# Design review: an antibody Fv against ribosomal protein bS18

An arginine on a helix of bS18, a protein of the bacterial small ribosomal subunit, meets both chains of the starting Fv, which surround it with acidic side chains and backbone hydrogen bonds.

Target sequence: MAYRRRKKKIKKCRLCEMKLDYVDYKDTRLLSEFLTDKGKIIPKRLTGNCSKHQRMVKVAIKRARQMGLLPYLKI

Starting Fv: VH: EVQLVQSGAEVKKPGSSVKVSCKASGYTFTNYFVHWVRQAPGQGLEWIGEINTLAGITKYNQKFKDRATLTVDKSTSTAYMELSSLRSEDTAVYYCARGSLLNFPYRSEVWGQGTLVTVSS VL: DIQMTQSPSSVSASVGDRVTITCKASQSVGRRLAWYQQKPGKSPKLLIYKGYLLASGVPSRFSDSGSGTDFTLTISSLQPEDFATYFCQQSDYNTDTFGGGTKVEIK

Predicted complex (target, then binder):
């Protein structure tokens, strides 16, 4: 199938637009945007993050949990 | 039942401080942000800031950064908002509201009843 | 900071009318917008937030649309309990900003 983009074509990585060189694990408001209701990390395809920022967000969330700044996932 | 119950109305003089309490019940306090919002008489809503109740980490509206202090007491499930150097334009109803630490922190489904703070000479 | 311009400031309407309220952001907020209803002497009540349509117990006559900078709240058939003031709220990653409010009054 030829290249096809839906309405999501405009969805850009907002962390790139903010020119963030790193994602601060203490910024729990920012990190909370990338968690589901059950505390799972939202996948890249749904966040609109570039691969670099998605990896940074994942690392920062895991660190924030270990440091007691975000609740752990409950299953 | 999930509730946020705020402290009573206060009358303050210019230059003083006020500390409003917001006691949470019916849910796990440390799973939610607490937001603070005010409303001057006949006016709209103004966001003051928020606190991560688990970690005590805060964010403030720039307008209030130098005068507002948000704290929590996890043992009593109570959030506090202190506003210093009060002026007459700080007269408003002050609300607490919760937002989720796990998803969409701006979603404020539960609000306190409001606390009227009147600042007058 | 992102400014929210809400219009109209008031609207007079009758029961059964379709009411539309708009919010415009000074820069794109994606879909990070919520709508609240407030009755006199009461706390704000969450109506709608993007991604979850309706808060618990909110009637289906309330709907929203838009993304980026231009958003609308629609009440498809106004009921007596809908006479209130309505606010939009944007939330970027750092701040919340409310619109100035729209008072819906009996004609």
């Amino acid at each position: 199938m030829a290249y096809r983009r839906r309405k999501k074509k405009i969805k850009k990585c907002r962390l790139c637009e903010m020119k963030l060189d790193y994602v601060d694990y203490k910024d729990t408001r920012l990190l909370s945007e990338f968690l589901t209701d059950k505390g799972k990390i939202i996948p890249k395809r749904l966040t609109g993050n570039c691969s670099k920022h998605q990896r940074m967000v994942k690392v920062a969330i895991k660190r924030a949990r270990q440091m007691g700044l975000l609740p752990y996932l409950k299953i | 039942e999930v509730q946020l119950v705020q402290s009573g109305a206060e009358v303050k003089k210019p230059g003083s401080s006020v500390k409003v309490s917001c006691k949470a019940s019916g849910y796990t306090f440390t799973n939610y942000f607490v937001h603070w919002v005010r409303q001057a008489p006949g006016q709209g809503l103004e966001w003051i800031g928020e606190i991560n109740t688990l970690a005590g980490i805060t964010k403030y509206n720039q307008k209030f950064k130098d005068r507002a202090t948000l704290t929590v007491d996890k043992s009593t499930s109570t959030a506090y908002m202190e506003l210093s150097s009060l002026r007459s334009e700080d007269t408003a109803v002050y609300y607490c509201a919760r937002g989720s630490l796990l998803n969409f922190p701006y979603r404020s489904e539960v609000w306190g009843q409001g606390t009227l703070v009147t600042v007058s000479s | 900071d992102i400014q929210m311009t809400q219009s109209p400031s008031s609207v007079s309407a009758s029961v059964g009318d379709r009411v539309t309220i708009t919010c415009k952001a000074s820069q794109s907020v994606g879909r990070r917008l919520a709508w609240y209803q407030q009755k006199p002497g009461k706390s704000p009540k969450l109506l709608i937030y993007k991604g979850y349509l309706l808060a618990s117990g909110v009637p289906s006559r309330f709907s929203d649309s838009g993304s980026g900078t231009d958003f609308t709240l629609t009440i498809s058939s106004l009921q007596p309990e809908d006479f209130a003031t309505y606010f939009c709220q944007q939330s970027d990653y750092n701040t919340d900003t409310f619109g100035g409010g729209t008072k819906v009054e009996i004609k």

All structures here are modeled, and the effects on binding are estimates that no experiment has tested. Binder residues carry H: or L: for the heavy or light chain, and target residues have no prefix. Numbering runs sequentially along each chain. Each candidate is compared with the template, the best design up to that point.

The arginine, R29, forms salt bridges with H:E50 and L:D96. Nearby, CDR-L3 covers a patch around M18 and L30, CDR-H2 lies along G68 to P71, and CDR-H3 reaches from S32 to D37.

## CDR-H3 between L35 and P71

The first candidate carries H:L102F, and predicted affinity rises. The leucine touches only P71, whereas phenylalanine also reaches L35, D37, G39 and K74. The larger ring probably fills the space between these target loops better, outweighing losses that include the backbone hydrogen bond from H:L101 to S32. This becomes the template.

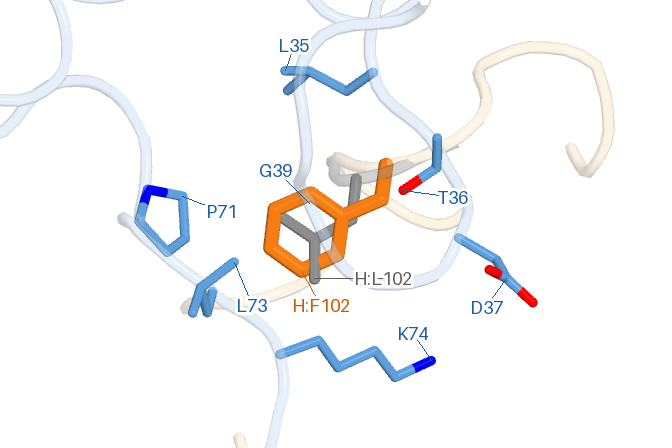
H:L102F beside L35, D37, G39, P71 and K74, with the old side chain gray, the new one orange and target residues blue. In every panel, a dashed line is a polar contact in that particular model; only those that persist from model to model count as bonds in the text.

H:T53S + H:F102Y + H:F104P + L:R31D is predicted to be neutral. Tyrosine keeps the ring's contacts apart from K74, and the other swapped positions have no lasting contact before or after. H:N103 gains a hydrogen bond to the E33 backbone, while L:R32 loses its salt bridge to E33. Another aromatic seems tolerable at H:102, though opposing effects could be cancelling. The template stays.

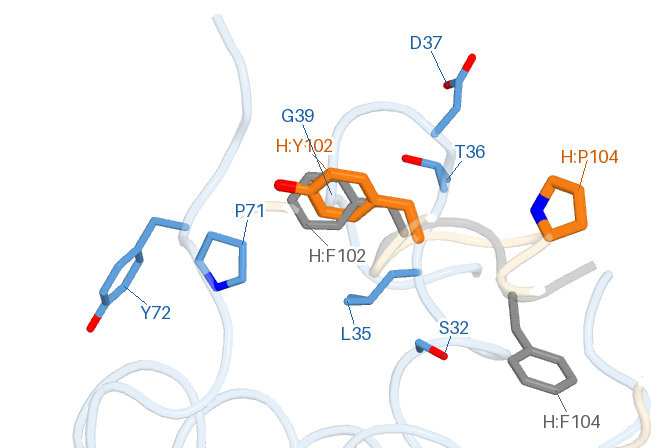
H:F102Y and H:F104P with S32, L35, D37, G39 and P71.

With H:L101Y + H:N103F + H:R107E, predicted affinity falls steeply. In the template, H:L101 rests against P71, H:N103 forms backbone hydrogen bonds with S32 and L35, and H:R107 sits near the similarly charged R29. The candidate cannot be placed reliably on the target, so its contacts are unknown. Crowding by the new rings is one possible cause, and the swaps are dropped.

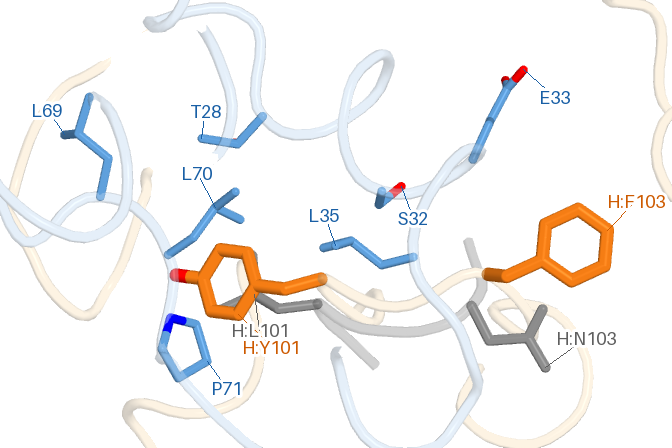
H:N103F and H:L101Y with S32, E33, L35 and P71.

## The S32 helix and the patch around M18

H:F104G alone leaves predicted affinity about level. The phenylalanine has no stable target contact, while glycine makes a backbone-to-backbone hydrogen bond with S32. Added loop flexibility may offset that bond. The template is unchanged.

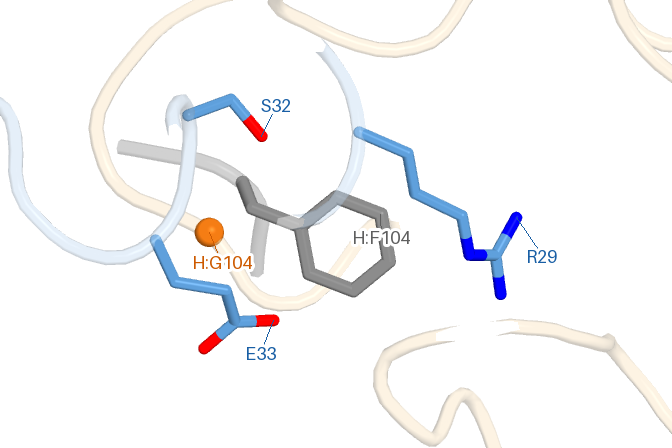
H:F104G near R29, S32 and E33.

L:Y93F is predicted to be harmless, with no clear gain. Both rings lie against R14, M18, L30 and E33, and the backbone bond to R29 persists. Without the hydroxyl, the ring also meets L15 and F34, which suits this largely nonpolar patch, but H:N103 loses its packing against D37. The swap is not adopted here.

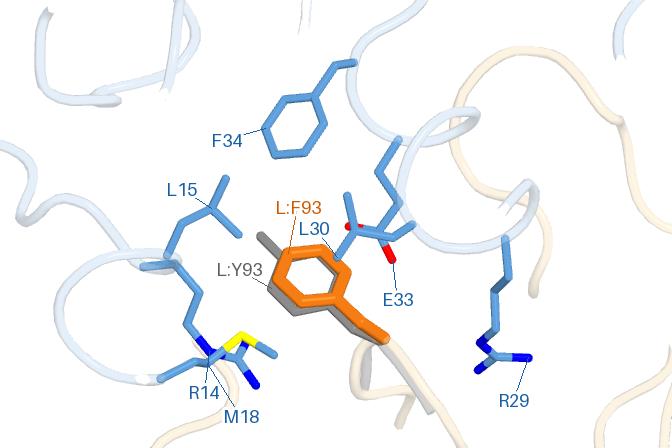
L:Y93F among R14, L15, M18, L30, E33 and F34.

H:F104G + L:G51A + L:L53I + L:Y93F comes out ahead in the prediction. The glycine's bond to S32 and the ring's wider contact both recur. In addition, H:N103 hydrogen-bonds to D37, H:Y106 does so to E33, and H:P105 meets R29. Neither CDR-L2 position holds a target contact, so any effect of theirs is presumably indirect. The other swaps are each neutral alone, so the credit belongs to the combination, which becomes the template.

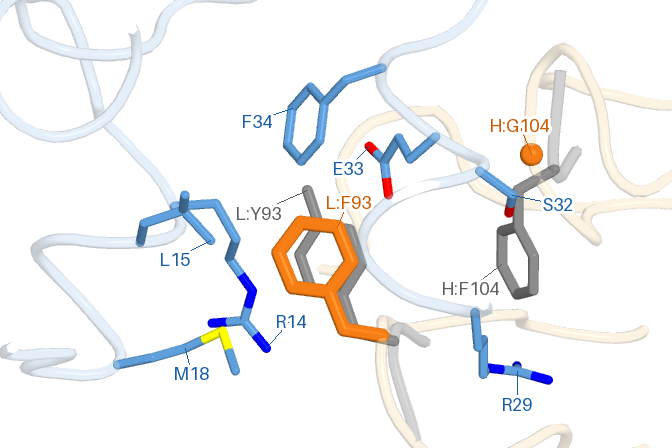
L:Y93F and H:F104G with L15, M18, R29, S32 and F34.

## CDR-H2 and the light chain around R29

H:N52G + H:G104E + L:R32Y is a far poorer predicted binder. It removes the asparagine that bonds to T28 and the L69 backbone, the glycine at S32, and the arginine paired with E33. No dependable model of the complex emerges. Lost polar contacts are a plausible cause, but no single swap can be blamed, and none is kept.

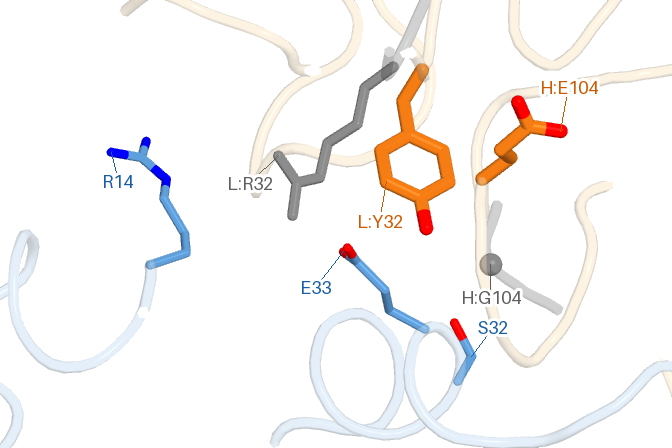
L:R32Y and H:G104E, laid onto the template's pose, with R14, S32 and E33.

For H:Y32Q + H:I57W + L:F93Y + L:T95E, predicted affinity falls sharply. Isoleucine at H:57 contacts K26 and L69, whereas tryptophan leaves L69 for D24, K26 and D27. H:N52 also loses its bond to L69 and H:L54 loses P71, suggesting that the bulky ring displaces CDR-H2. Tyrosine at L:93 gives up L15 and F34, H:Q32 loses a marginal contact with K74, and L:E95 keeps the backbone bond to R29. The template stands.

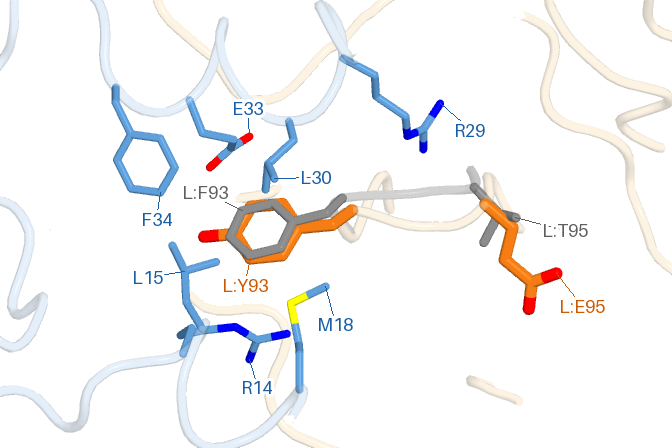
L:F93Y and L:T95E with R14, M18, R29, L30 and F34.

H:E50W + L:D92Y + L:F93R + L:T95F is predicted to be strongly deleterious. Tryptophan still touches R29 but cannot replace the glutamate's salt bridge. The backbone bonds to R29 from L:92 and L:95 disappear, with L:Y92 turning to R14. Arginine at L:93 keeps its backbone bond but covers only M18 of the patch, and H:K59 loses its salt bridge to D27. Dismantling the polar surroundings of R29 probably contributes heavily. Nothing carries forward.

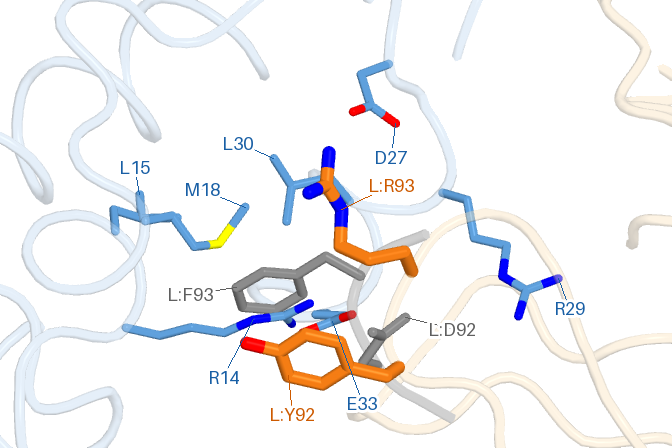
L:F93R and L:D92Y with R14, M18, D27 and R29.

## CDR-H3 at P71 and E33

The reversion H:F102L comes out behind in the prediction. In this template leucine reaches L35, D37, G39 and K74 but misses P71, and H:N103 loses its hydrogen bond to D37. Leucine appears unable to span the whole site as the ring does, so phenylalanine stays.

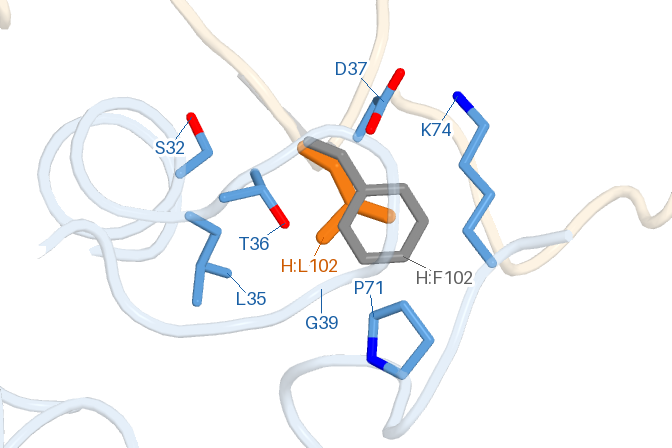
H:F102L with L35, D37, G39, P71 and K74.

Next, H:L101A + H:Y106W + L:S91Y is predicted to be very harmful. Alanine loses P71 and only grazes K74, while tryptophan loses the tyrosine's contacts with E33. L:Y91 gains a backbone bond to R29, which serine only brushes. Meanwhile H:F102 leaves L35, D37 and G39 and picks up L70. H:L101 may help position its neighbor, although this candidate does not isolate that role. The template is retained.

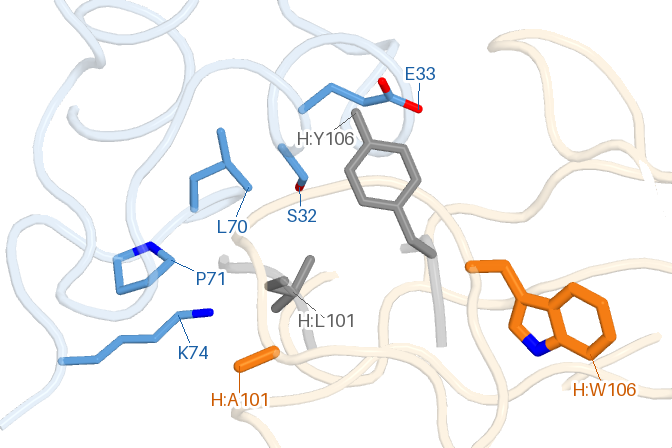
H:L101A and H:Y106W with S32, E33, L70, P71 and K74.

H:F102T gives a poorer predicted binder. Of the ring's partners, threonine keeps only L35. A short, polar, branched side chain probably leaves this space underfilled, and the swap is discarded.

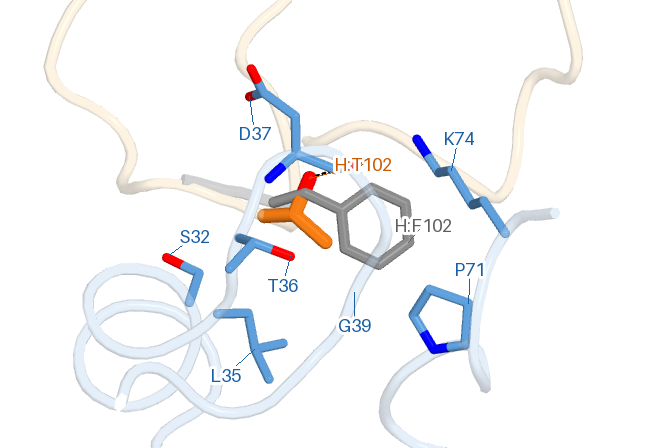
H:F102T with L35, D37, G39, P71 and K74.

With H:Y106G, predicted affinity holds about steady. Tyrosine lies against E33 and hydrogen-bonds to it, while glycine does neither. That interaction seems worth little overall, perhaps because water can satisfy the glutamate as well. The template does not change.

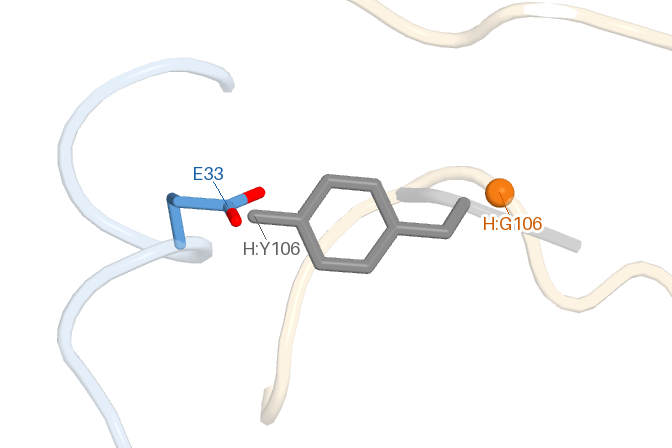
H:Y106G beside E33.

## Both chains along the R29 helix

H:N31V + H:F33R + L:F93M comes out far behind in the prediction. Arginine at H:33 bonds to S32 but puts a positive charge beside R29, where the phenyl ring had rested, so repulsion is a likely contributor. Methionine covers the same patch as L:F93 but loses the backbone bond to R29, and valine loses a faint contact with P71. The bonds from H:N103 to D37 and H:Y106 to E33 also vanish. These swaps are set aside.

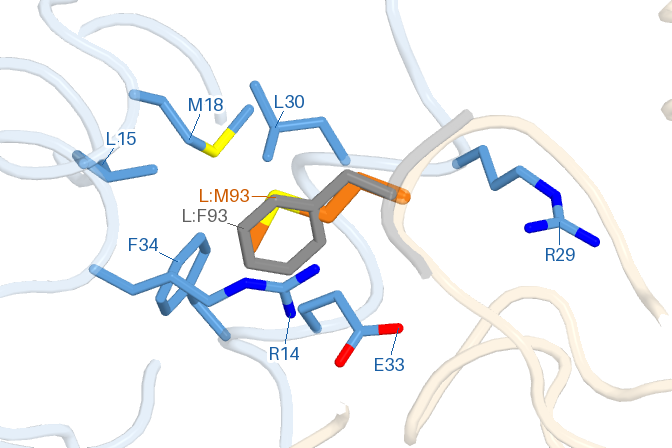
L:F93M among R14, L15, M18, R29, L30 and F34.

H:G99S + H:Y106G + L:T95S is predicted to be beneficial. H:99 has no persistent target contact in either form, H:106 gives up E33, and serine at L:95 preserves the backbone bond to R29. H:F33 gains contact with S32, but the contacts do little to explain the result. Since H:Y106G is neutral alone, the serines or the combination may adjust the loops. The candidate becomes the template.

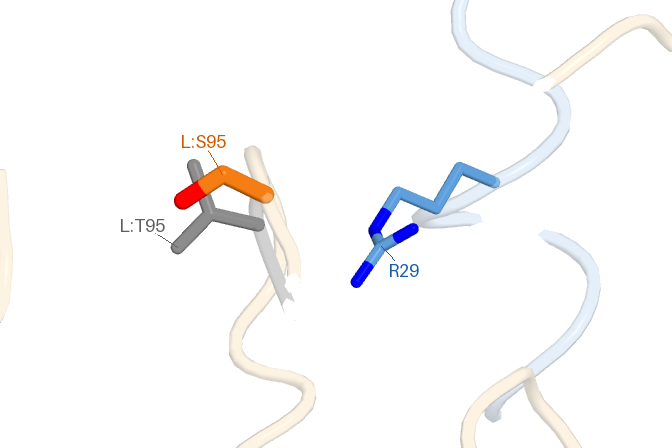
L:T95S beside R29.

## The whole interface

That last template is the best design overall, a far better predicted binder than the start, with a confidently modeled interface. It carries H:G99S + H:L102F + H:F104G + H:Y106G + L:G51A + L:L53I + L:Y93F + L:T95S.

Final Fv: VH: EVQLVQSGAEVKKPGSSVKVSCKASGYTFTNYFVHWVRQAPGQGLEWIGEINTLAGITKYNQKFKDRATLTVDKSTSTAYMELSSLRSEDTAVYYCARSSLFNGPGRSEVWGQGTLVTVSS VL: DIQMTQSPSSVSASVGDRVTITCKASQSVGRRLAWYQQKPGKSPKLLIYKAYILASGVPSRFSDSGSGTDFTLTISSLQPEDFATYFCQQSDFNSDTFGGGTKVEIK

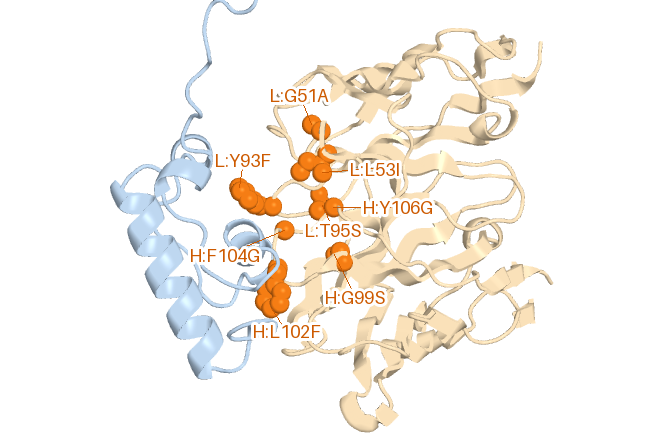
The final complex, with the target pale blue, the binder pale orange and side chains that differ from the start as orange spheres.

The predictions favor an acidic, polar enclosure for R29: carboxylates at H:50 and L:96, backbone bonds from L:92, L:93 and L:95, and an uncharged ring at H:33. The clearest single preference is for an aromatic at H:102 spanning L35 to P71, where phenylalanine outperforms leucine and threonine.

The patch around M18 accepts phenylalanine or tyrosine at L:93. Glycine at H:104 allows a backbone bond to S32, and H:106 needs no side chain, though both glycines accompany predicted gains only in combination. The favored designs also keep asparagines at H:52 and H:103, nonpolar side chains at H:54, H:57 and H:101 against the L69 to P71 loop, and basic residues facing D27, E33 and D37.

The predictions argue against shrinking H:102. On evidence from combined swaps only, they also disfavor removing the acid at H:50, placing a positive charge at H:33 or L:93, adding bulky rings at H:57 or H:103, and trimming H:N52 or H:L101.